# Sequence changes in a minibinder against a Pseudomonas FixJ family response regulator

The target was a FixJ family two-component response regulator from Pseudomonas.

Target sequence: MSNTAIISIIEDDESVRVALDGLLRANGYHVRTYASALDFLSSTGPGQTTCLISDIKMPGMSGIQMHHELSALGIDIPIIFISGYPGVPPRSRAGATEPVAFFPKPFNCAELIACVESVLKRLA

Starting minibinder sequence: SERRRYAFISELFEFLLEIYLELSELRELFEEEEKEEEEDDEEEEYEKEMREMIEEILKKMKKLMKLLRKFLEEREEEEEEEEEDDDQ

Computed backbone of the complex, before any changes:
């Protein structure tokens, strides 16, 4: 349903996925969750998602690889990365859209929620 | 606004998630120390006991997160039933 924003969460840690799902829904957002980047890419999620929250380091396909695949498909979804690394944000490839934000773990939940709210307000 | 419909439940998820992430980071630091080799057996046993305590706490936090999400789902279902009655 296009009149309601959908936040998609890509996270392989079940506990983090459960908590993020509950946190965002308790704040009034509609949420979809995926245990892997491949699950997300093979679903209807890319066509329905308004904002992505994704871990970077995941088994199989990383959040960075997923972002590049979406760009290659012409799908431009704002993405917020969360990471256990204190690393540098990845450099974009061949016209890939820069991520909206980068949150190292452990991150402040209120700041993450504020970031999501900001993204959705700019798109409205 | 509707975006802050369940403020107390949101706050509980914030605390649980942040604590879970901090403990997960601490657990990872233990794994790095193992790679650097331990100096004696007594310290190794104490560290093993600490790792087991951290794992038990994380297990209890996982259970609590699932219970809280189920509680939220039950509240959401109750509101959907009430909204359908009001709209019709």
């Amino acid at each position: 349903m296009s009149n309601t924003a959908i936040i998609s969460i890509i996270e392989d840690d079940e506990s983090v996925r459960v908590a993020l799902d509950g946190l965002l829904r308790a704040n009034g957002y509609h949420v979809r969750t995926y245990a892997s980047a491949l699950d997300f890419l093979s679903s209807t999620g890319p066509g329905q998602t308004t904002c992505l929250i994704s871990d970077i380091k995941m088994p199989g396909m990383s959040g960075i690889q997923m972002h590049h695949e979406l760009s290659a498909l012409g799908i431009d979804i704002p993405i917020i990365f969360i990471s256990g690394y204190p690393g540098v944000p990845p450099r974009s490839r061949a016209g890939a859209t820069e991520p909206v934000a980068f949150f190292p773990k452990p991150f402040n939940c209120a700041e993450l929620i504020a970031c999501v709210e900001s993204v959705l307000k700019r798109l409205a | 606004s509707e975006r802050r419909r369940y403020a107390f439940i949101s706050e509980l998820f914030e605390f649980l998630l942040e604590i879970y992430l901090e403990l997960s980071e601490l657990r990872e630091l233990f794994e790095e120390e193992e790679k650097e080799e331990e100096e004696d057996d007594e310290e190794e046993e104490y560290e093993k006991e600490m790792r087991e305590m951290i794992e038990e706490i994380l297990k209890k936090m996982k259970k609590l997160m699932k219970l809280l999400r189920k509680f939220l789902e039950e509240r959401e279902e109750e509101e959907e039933e009430e909204e359908e009655d009001d709209d019709q």

All structures and binding outcomes were computed by a predictive model rather than measured.

## Trial 1: Arg5Leu/Arg69Tyr

Arg5Leu/Arg69Tyr gave a better predicted binder. On the binder's second helix, Arg69 had rested against target Val18 and formed a salt bridge with target Asp21. Tyr69 retained the Val18 contact, hydrogen-bonded to Asp21 and lay against target Asp21 and Gly22. Position 5, on the first helix, made no lasting contact as either residue. A neutral side chain may suit position 69, although the two changes were not tested separately. Both entered the parent sequence.

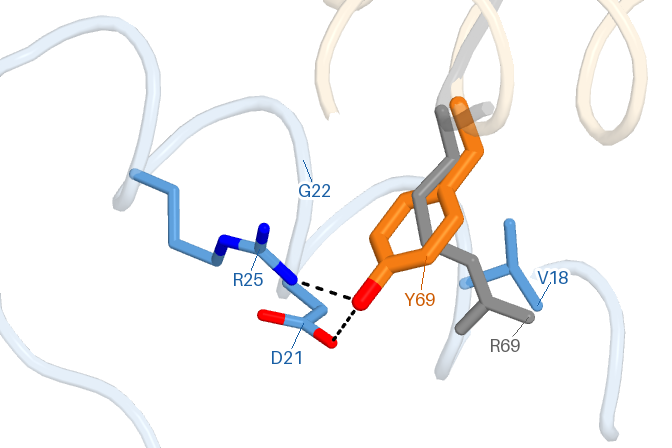
Arg69Tyr beside target Val18, Asp21, Gly22 and Arg25, with the old side chain in gray, the new one in orange and target residues in blue. Each close-up shows one of several predicted models, with close polar atoms joined by dashes; the text counts only contacts that most of the models share.

## Trial 2: Tyr6Ile/Phe13Leu

Tyr6Ile/Phe13Leu was predicted to weaken binding greatly. On the first helix, Phe13 had covered target Ala19, Gly22 and Leu23, but Leu13 no longer reached Gly22. Ile6 lost the tyrosine's faint contact with target Ala26. Binder Glu14 gained contact with target Leu23, while binder Ile9, Ser10 and Met65 parted from target Ala26, Asn27 and Ala19, respectively. These scattered losses suggested that the smaller side chains altered how the binder sat. The parent sequence was retained.

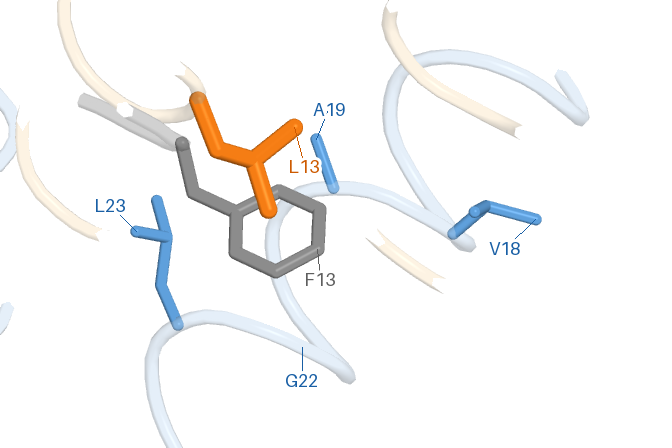
Phe13Leu with target Val18, Ala19, Gly22 and Leu23.

## Trial 3: Lys66Gln/Leu72Ile

For modelled binding, Lys66Gln/Leu72Ile was harmful. Lys66, on the second helix, had formed a salt bridge with target Glu14, whereas the neutral glutamine only grazed target Glu14 and Val18. Ile72 stayed against target Arg25 but exchanged target Gly22 for Ala26, which binder Tyr6 also met more fully. Either the lost charge pair or the altered branching at position 72 could have been responsible, and neither change was kept.

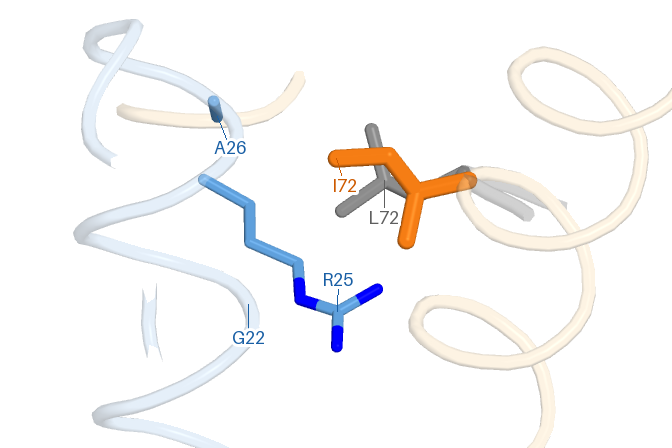
Leu72Ile with target Gly22, Arg25 and Ala26.

## Trial 4: Met65Phe/Glu73Arg

After Met65Phe/Glu73Arg, the predicted affinity was about the same. Phe65 lay against target Ser15 and Ala19 as methionine had, so the ring found no new partner. Glu73 had made no stable contact, while Arg73 touched target Arg25, where repulsion between like charges may have offset the added packing. Binder Glu14 also gained contact with target Leu23. The parent sequence stood.

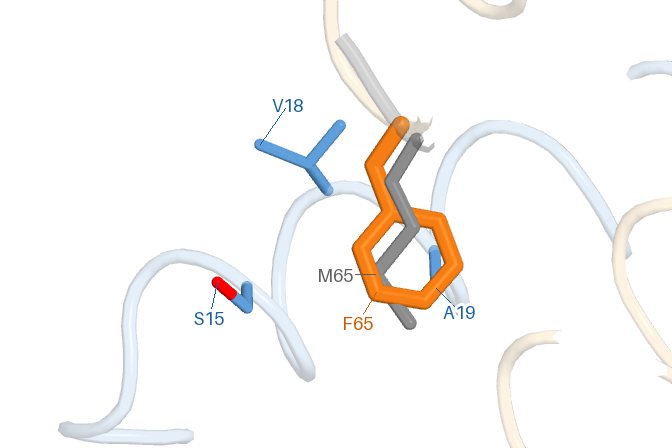
Met65Phe with target Ser15, Val18 and Ala19.

## Trial 5: Glu25Lys/Tyr69Ser

The Glu25Lys/Tyr69Ser variant was predicted to bind about as tightly as the parent sequence. Binder position 25 had no steady partner with either charge. Ser69 merely brushed target Val18, giving up the tyrosine's packing and its hydrogen bond to target Asp21. The contacts did not explain why this loss was tolerated, and the result cast doubt on the ring's importance in the first trial. The changes were not adopted.

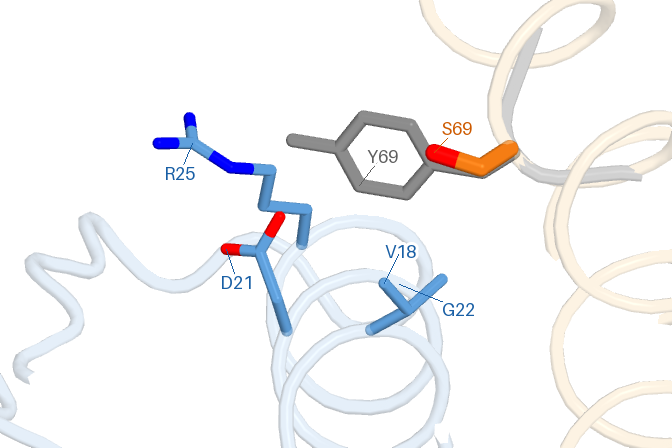
Tyr69Ser with target Val18, Asp21, Gly22 and Arg25.

## Trial 6: Phe13Gln/Glu18Phe

Phe13Gln/Glu18Phe made a far worse predicted binder. Phe13 had covered the nonpolar patch at target Ala19, Gly22 and Leu23, and binder Glu18 had hydrogen-bonded to the backbone of target Cys109. The variant could not be placed reliably on the target, so its contacts were unknown. Glutamine is a polar substitute for a hydrophobic ring, and a phenylalanine side chain cannot supply that hydrogen bond, so either may have contributed. Both were discarded.

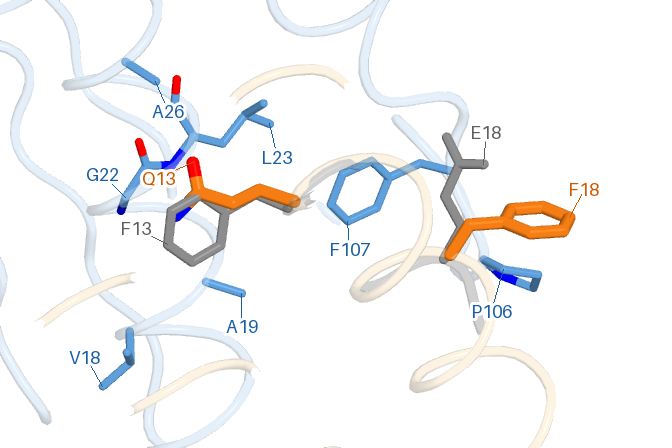
Phe13Gln/Glu18Phe with target Ala19, Gly22, Leu23, Pro106 and Phe107.

## Trial 7: Leu17Val/Glu18Met

Leu17Val/Glu18Met was expected to weaken binding severely. Leu17, on the first helix, had nestled among target Val16, Ala19, Leu20, Phe107 and Cys109. No dependable arrangement of the new complex emerged. The shorter valine, which also favors helices less, may have underfilled this hydrophobic site, while methionine lacked the carboxylate with which Glu18 had engaged the target backbone. The parent sequence was unchanged.

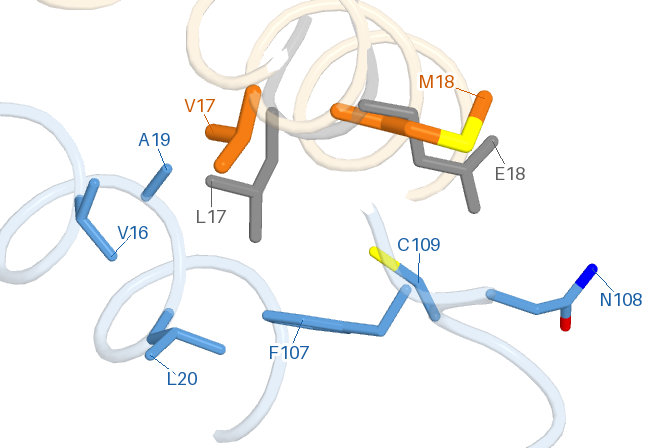
Leu17Val/Glu18Met laid onto the parent's pose, with target Val16, Ala19, Leu20, Phe107 and Cys109.

## Trial 8: Ile9His/Glu76Arg

For predicted binding, Ile9His/Glu76Arg was very harmful. Ile9 had leaned on target Ala26, and Glu76, on the second helix, had formed a salt bridge with target Arg25. The variant's position on the target was uncertain. Reversing the charge plausibly turned attraction into repulsion, although the more polar histidine could also have disturbed the packing at position 9. Neither change was carried forward.

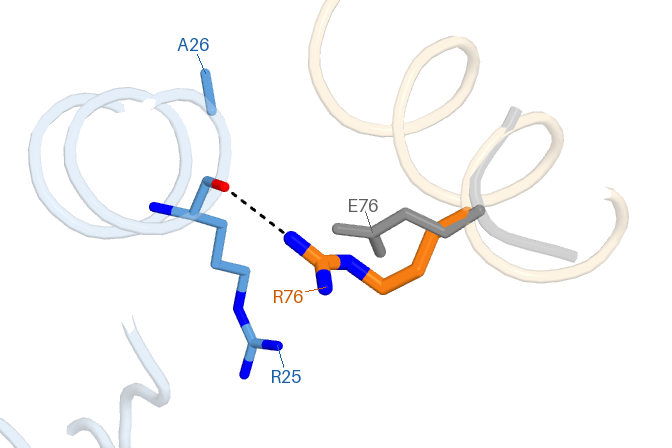
Glu76Arg with target Arg25 and Ala26.

## Trial 9: Glu14Ala/Glu55Asp/Leu67Glu

After Glu14Ala/Glu55Asp/Leu67Glu, the computed affinity was higher. Binder position 14 touched target Cys109 as both glutamate and alanine, and positions 55 and 67, on the second helix, had no persistent target contact before or after. The contacts therefore did not explain the gain. Alanine may have helped by removing a charge beside a nonpolar surface or by stabilizing the helix, but its effect was not isolated. All three changes joined the parent sequence.

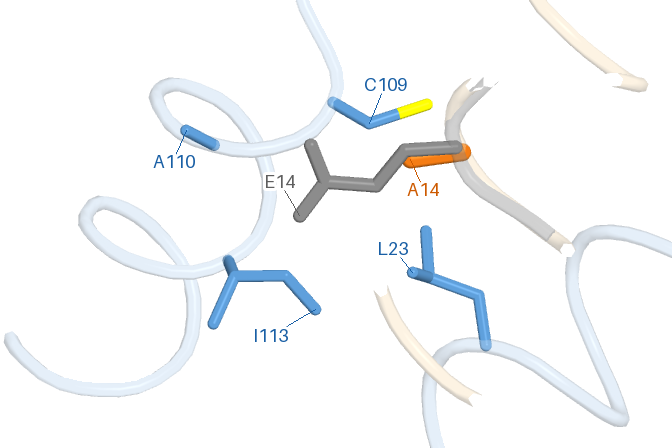
Glu14Ala with target Leu23, Cys109, Ala110 and Ile113.

## Trial 10: Tyr6Phe/Leu17Lys/Glu25Gly

The Tyr6Phe/Leu17Lys/Glu25Gly variant was modelled as binding far less tightly than the parent sequence, and its placement was unreliable. Tyr6 had only skimmed target Ala26, as had Glu25 at target Lys105 and Pro106. Leu17, by contrast, had filled the hydrophobic site around target Leu20 and Phe107. The cost of burying a charged lysine there was a likely cause, though glycine could also have loosened the helix. The variant was set aside.

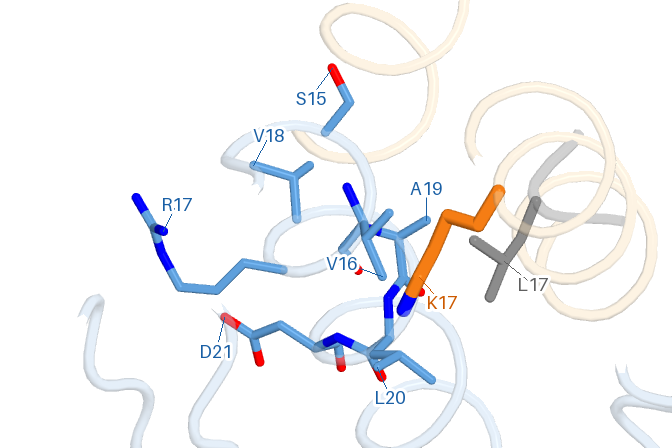
Leu17Lys superimposed on the parent's pose, with target residues Ser15 through Asp21.

## Trial 11: Phe13Tyr/Tyr20Glu

Phe13Tyr/Tyr20Glu produced a much poorer predicted binder, with no trustworthy bound structure. On the first helix, Tyr20 had hydrogen-bonded to target Asp13 and lain across target Asp13, Ser15 and Val16. Glutamate removed the ring and would have brought a negative charge toward that aspartate, while Tyr13 would have added a hydroxyl near a nonpolar patch. The parent sequence was kept.

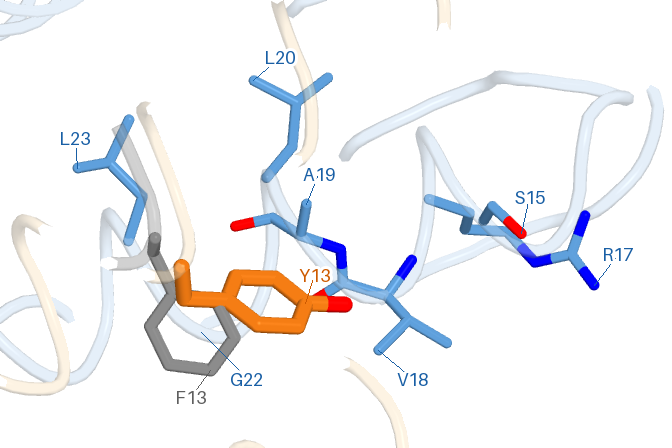
Phe13Tyr laid onto the parent's pose, with target Val18, Ala19, Gly22 and Leu23.

## Trial 12: Ala14Trp/Tyr20Arg/Lys66Tyr

The prediction was that Ala14Trp/Tyr20Arg/Lys66Tyr sharply weakened binding. New contacts could not be assigned with confidence. Tryptophan may have crowded target Cys109 where alanine had fitted, and Tyr66 could not preserve the salt bridge to target Glu14. Arg20 might have paired with target Asp13 but offered no aromatic ring for packing. None of the changes was retained.

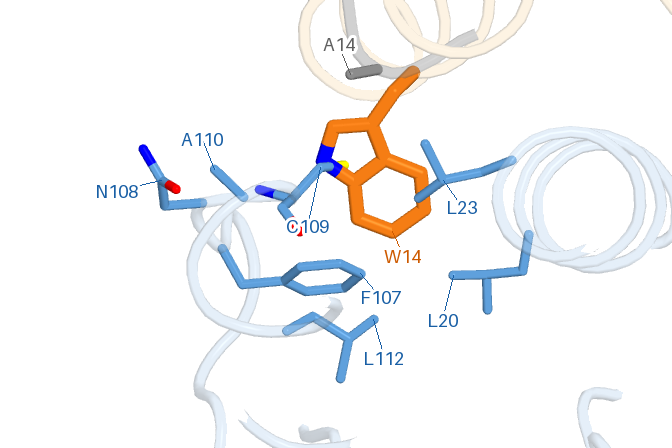
Ala14Trp overlaid on the parent's pose, with target Leu20, Leu23, Phe107, Cys109 and Leu112.

## Trial 13: Phe13Tyr/Tyr69Lys

For computed binding, Phe13Tyr/Tyr69Lys was detrimental. Tyr13 preserved the contacts with target Ala19, Gly22 and Leu23. Lys69 touched target Val18 and formed a salt bridge with target Asp21 but lost Gly22, resembling the original arginine. The cost may have come from the new hydroxyl, the return of a long cationic side chain, or both. Because Tyr13 allowed a defined complex here, Tyr20Glu probably contributed to the larger loss in trial 11. The parent sequence remained in place.

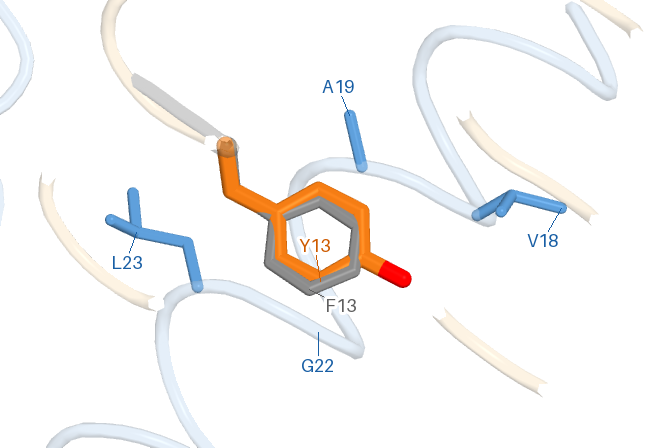
Phe13Tyr with target Val18, Ala19, Gly22 and Leu23.

## Trial 14: Leu21Arg/Glu25Lys

After Leu21Arg/Glu25Lys, the expected affinity was lower. Leu21 had rested on the target loop at Lys105, Pro106 and Phe107, of which Arg21 retained only Phe107. Lys25 scarcely reached target Lys105, and binder Glu22 lost contact with target Pro106. Reduced packing on the loop, perhaps compounded by positive charges near its lysine, offered a reasonable explanation. Both changes were dropped.

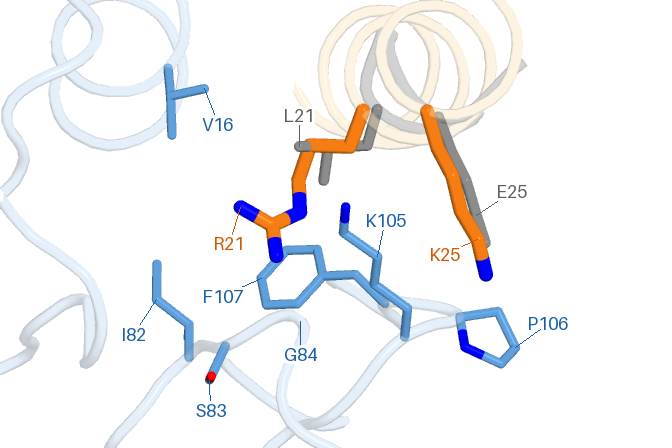
Leu21Arg/Glu25Lys with target Val16, Lys105, Pro106 and Phe107.

## Trial 15: Phe13Met/Ala14Tyr/Tyr20His

The Phe13Met/Ala14Tyr/Tyr20His variant was predicted to bind much more weakly than the parent sequence, and its binding geometry was unresolved. The changes removed the ring that had covered target Gly22, added bulk beside target Cys109 and shortened the side chain that had reached target Asp13. Any of these could have unseated the first helix. The variant was not taken further.

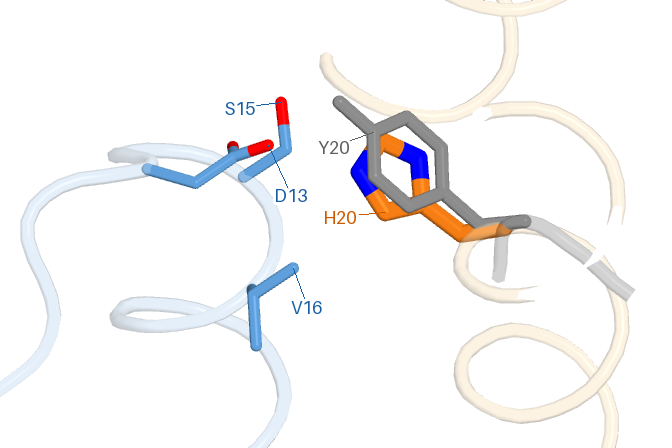
Tyr20His with target Asp13, Ser15 and Val16.

## Trial 16: Glu25Met/Met65Leu

Glu25Met/Met65Leu yielded a far worse predicted binder that could not be positioned with confidence. Glu25 had only brushed target Lys105 and Pro106, while Met65 had lain against target Ser15 and Ala19. Leucine may have fitted that surface poorly, but phenylalanine had been tolerated there in trial 4, and the contacts did not account for so large a loss. The parent sequence was retained.

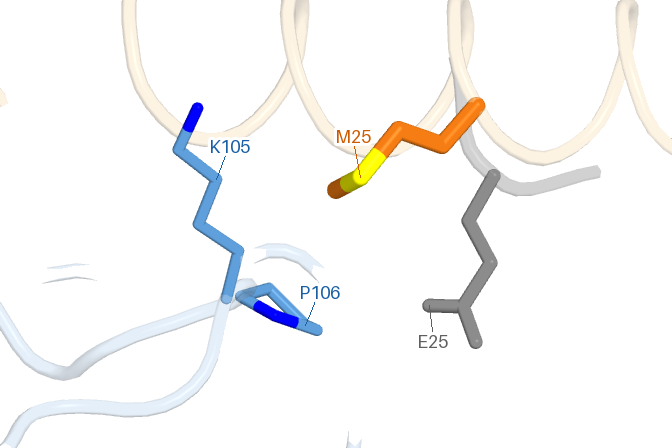
Glu25Met laid onto the parent's pose, with target Lys105 and Pro106.

## Trial 17: Phe13Arg/Leu21Thr/Glu25Gln

Phe13Arg/Leu21Thr/Glu25Gln was predicted to weaken binding greatly, and no reliable complex was obtained. Arginine would have put a charge on the nonpolar patch around target Ala19 and Leu23, and the small, polar threonine probably could not replace leucine against the target loop. Gln25 altered only a marginal contact, though a contribution could not be excluded. These changes were not kept.

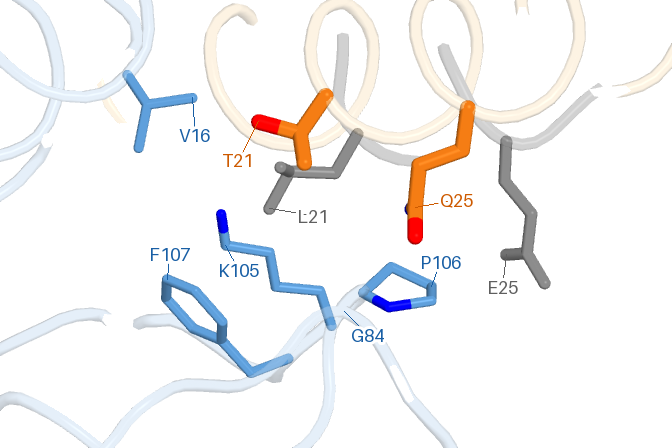
Leu21Thr/Glu25Gln superimposed on the parent's pose, with target Val16, Gly84, Lys105, Pro106 and Phe107.

## Final design: Arg5Leu/Glu14Ala/Glu55Asp/Leu67Glu/Arg69Tyr

The best design combined the changes from trials 1 and 9. It was predicted to bind better than the starting minibinder, and its interface was modelled with confidence.

Final sequence: SERRLYAFISELFAFLLEIYLELSELRELFEEEEKEEEEDDEEEEYEKEMREMIDEILKKMKKLMKELYKFLEEREEEEEEEEEDDDQ

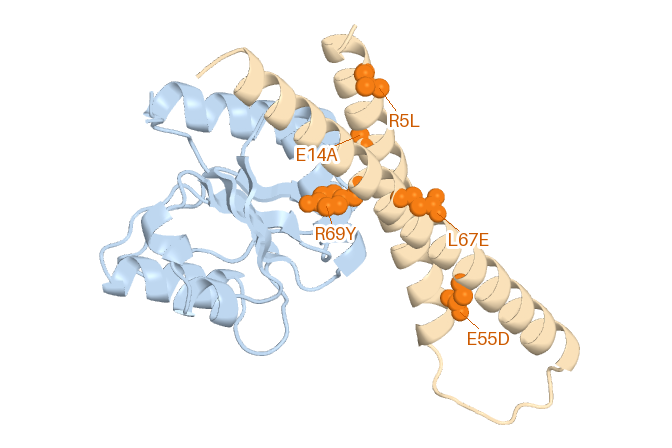
The whole final complex, with the target in pale blue, the binder in pale orange and side chains that differ from the start as orange spheres.

## What the predictions favored

The predictions favored a largely hydrophobic face on the binder's first helix, although changes always came in groups, so individual roles remained inferences. Phe13 covered target Ala19, Gly22 and Leu23, Leu17 filled the site around target Leu20 and Phe107, and Leu21 lay on the target loop. Tyr20 combined aromatic packing with a hydrogen bond to target Asp13. Ser10 and Glu18 added hydrogen bonds to target Asn27 and the Cys109 backbone, and a small, neutral residue appeared to suit position 14.

On the second helix, the favored designs paired Lys66 with target Glu14 and Glu76 with target Arg25, while Met65 and Leu72 supplied nonpolar packing. Position 69 accommodated tyrosine or serine, and designs with arginine or lysine there fared less well.

The predictions argued against charged or smaller residues at binder positions 13, 17, 20 and 21, bulky rings at position 14, and removal of the charges at positions 66 and 76.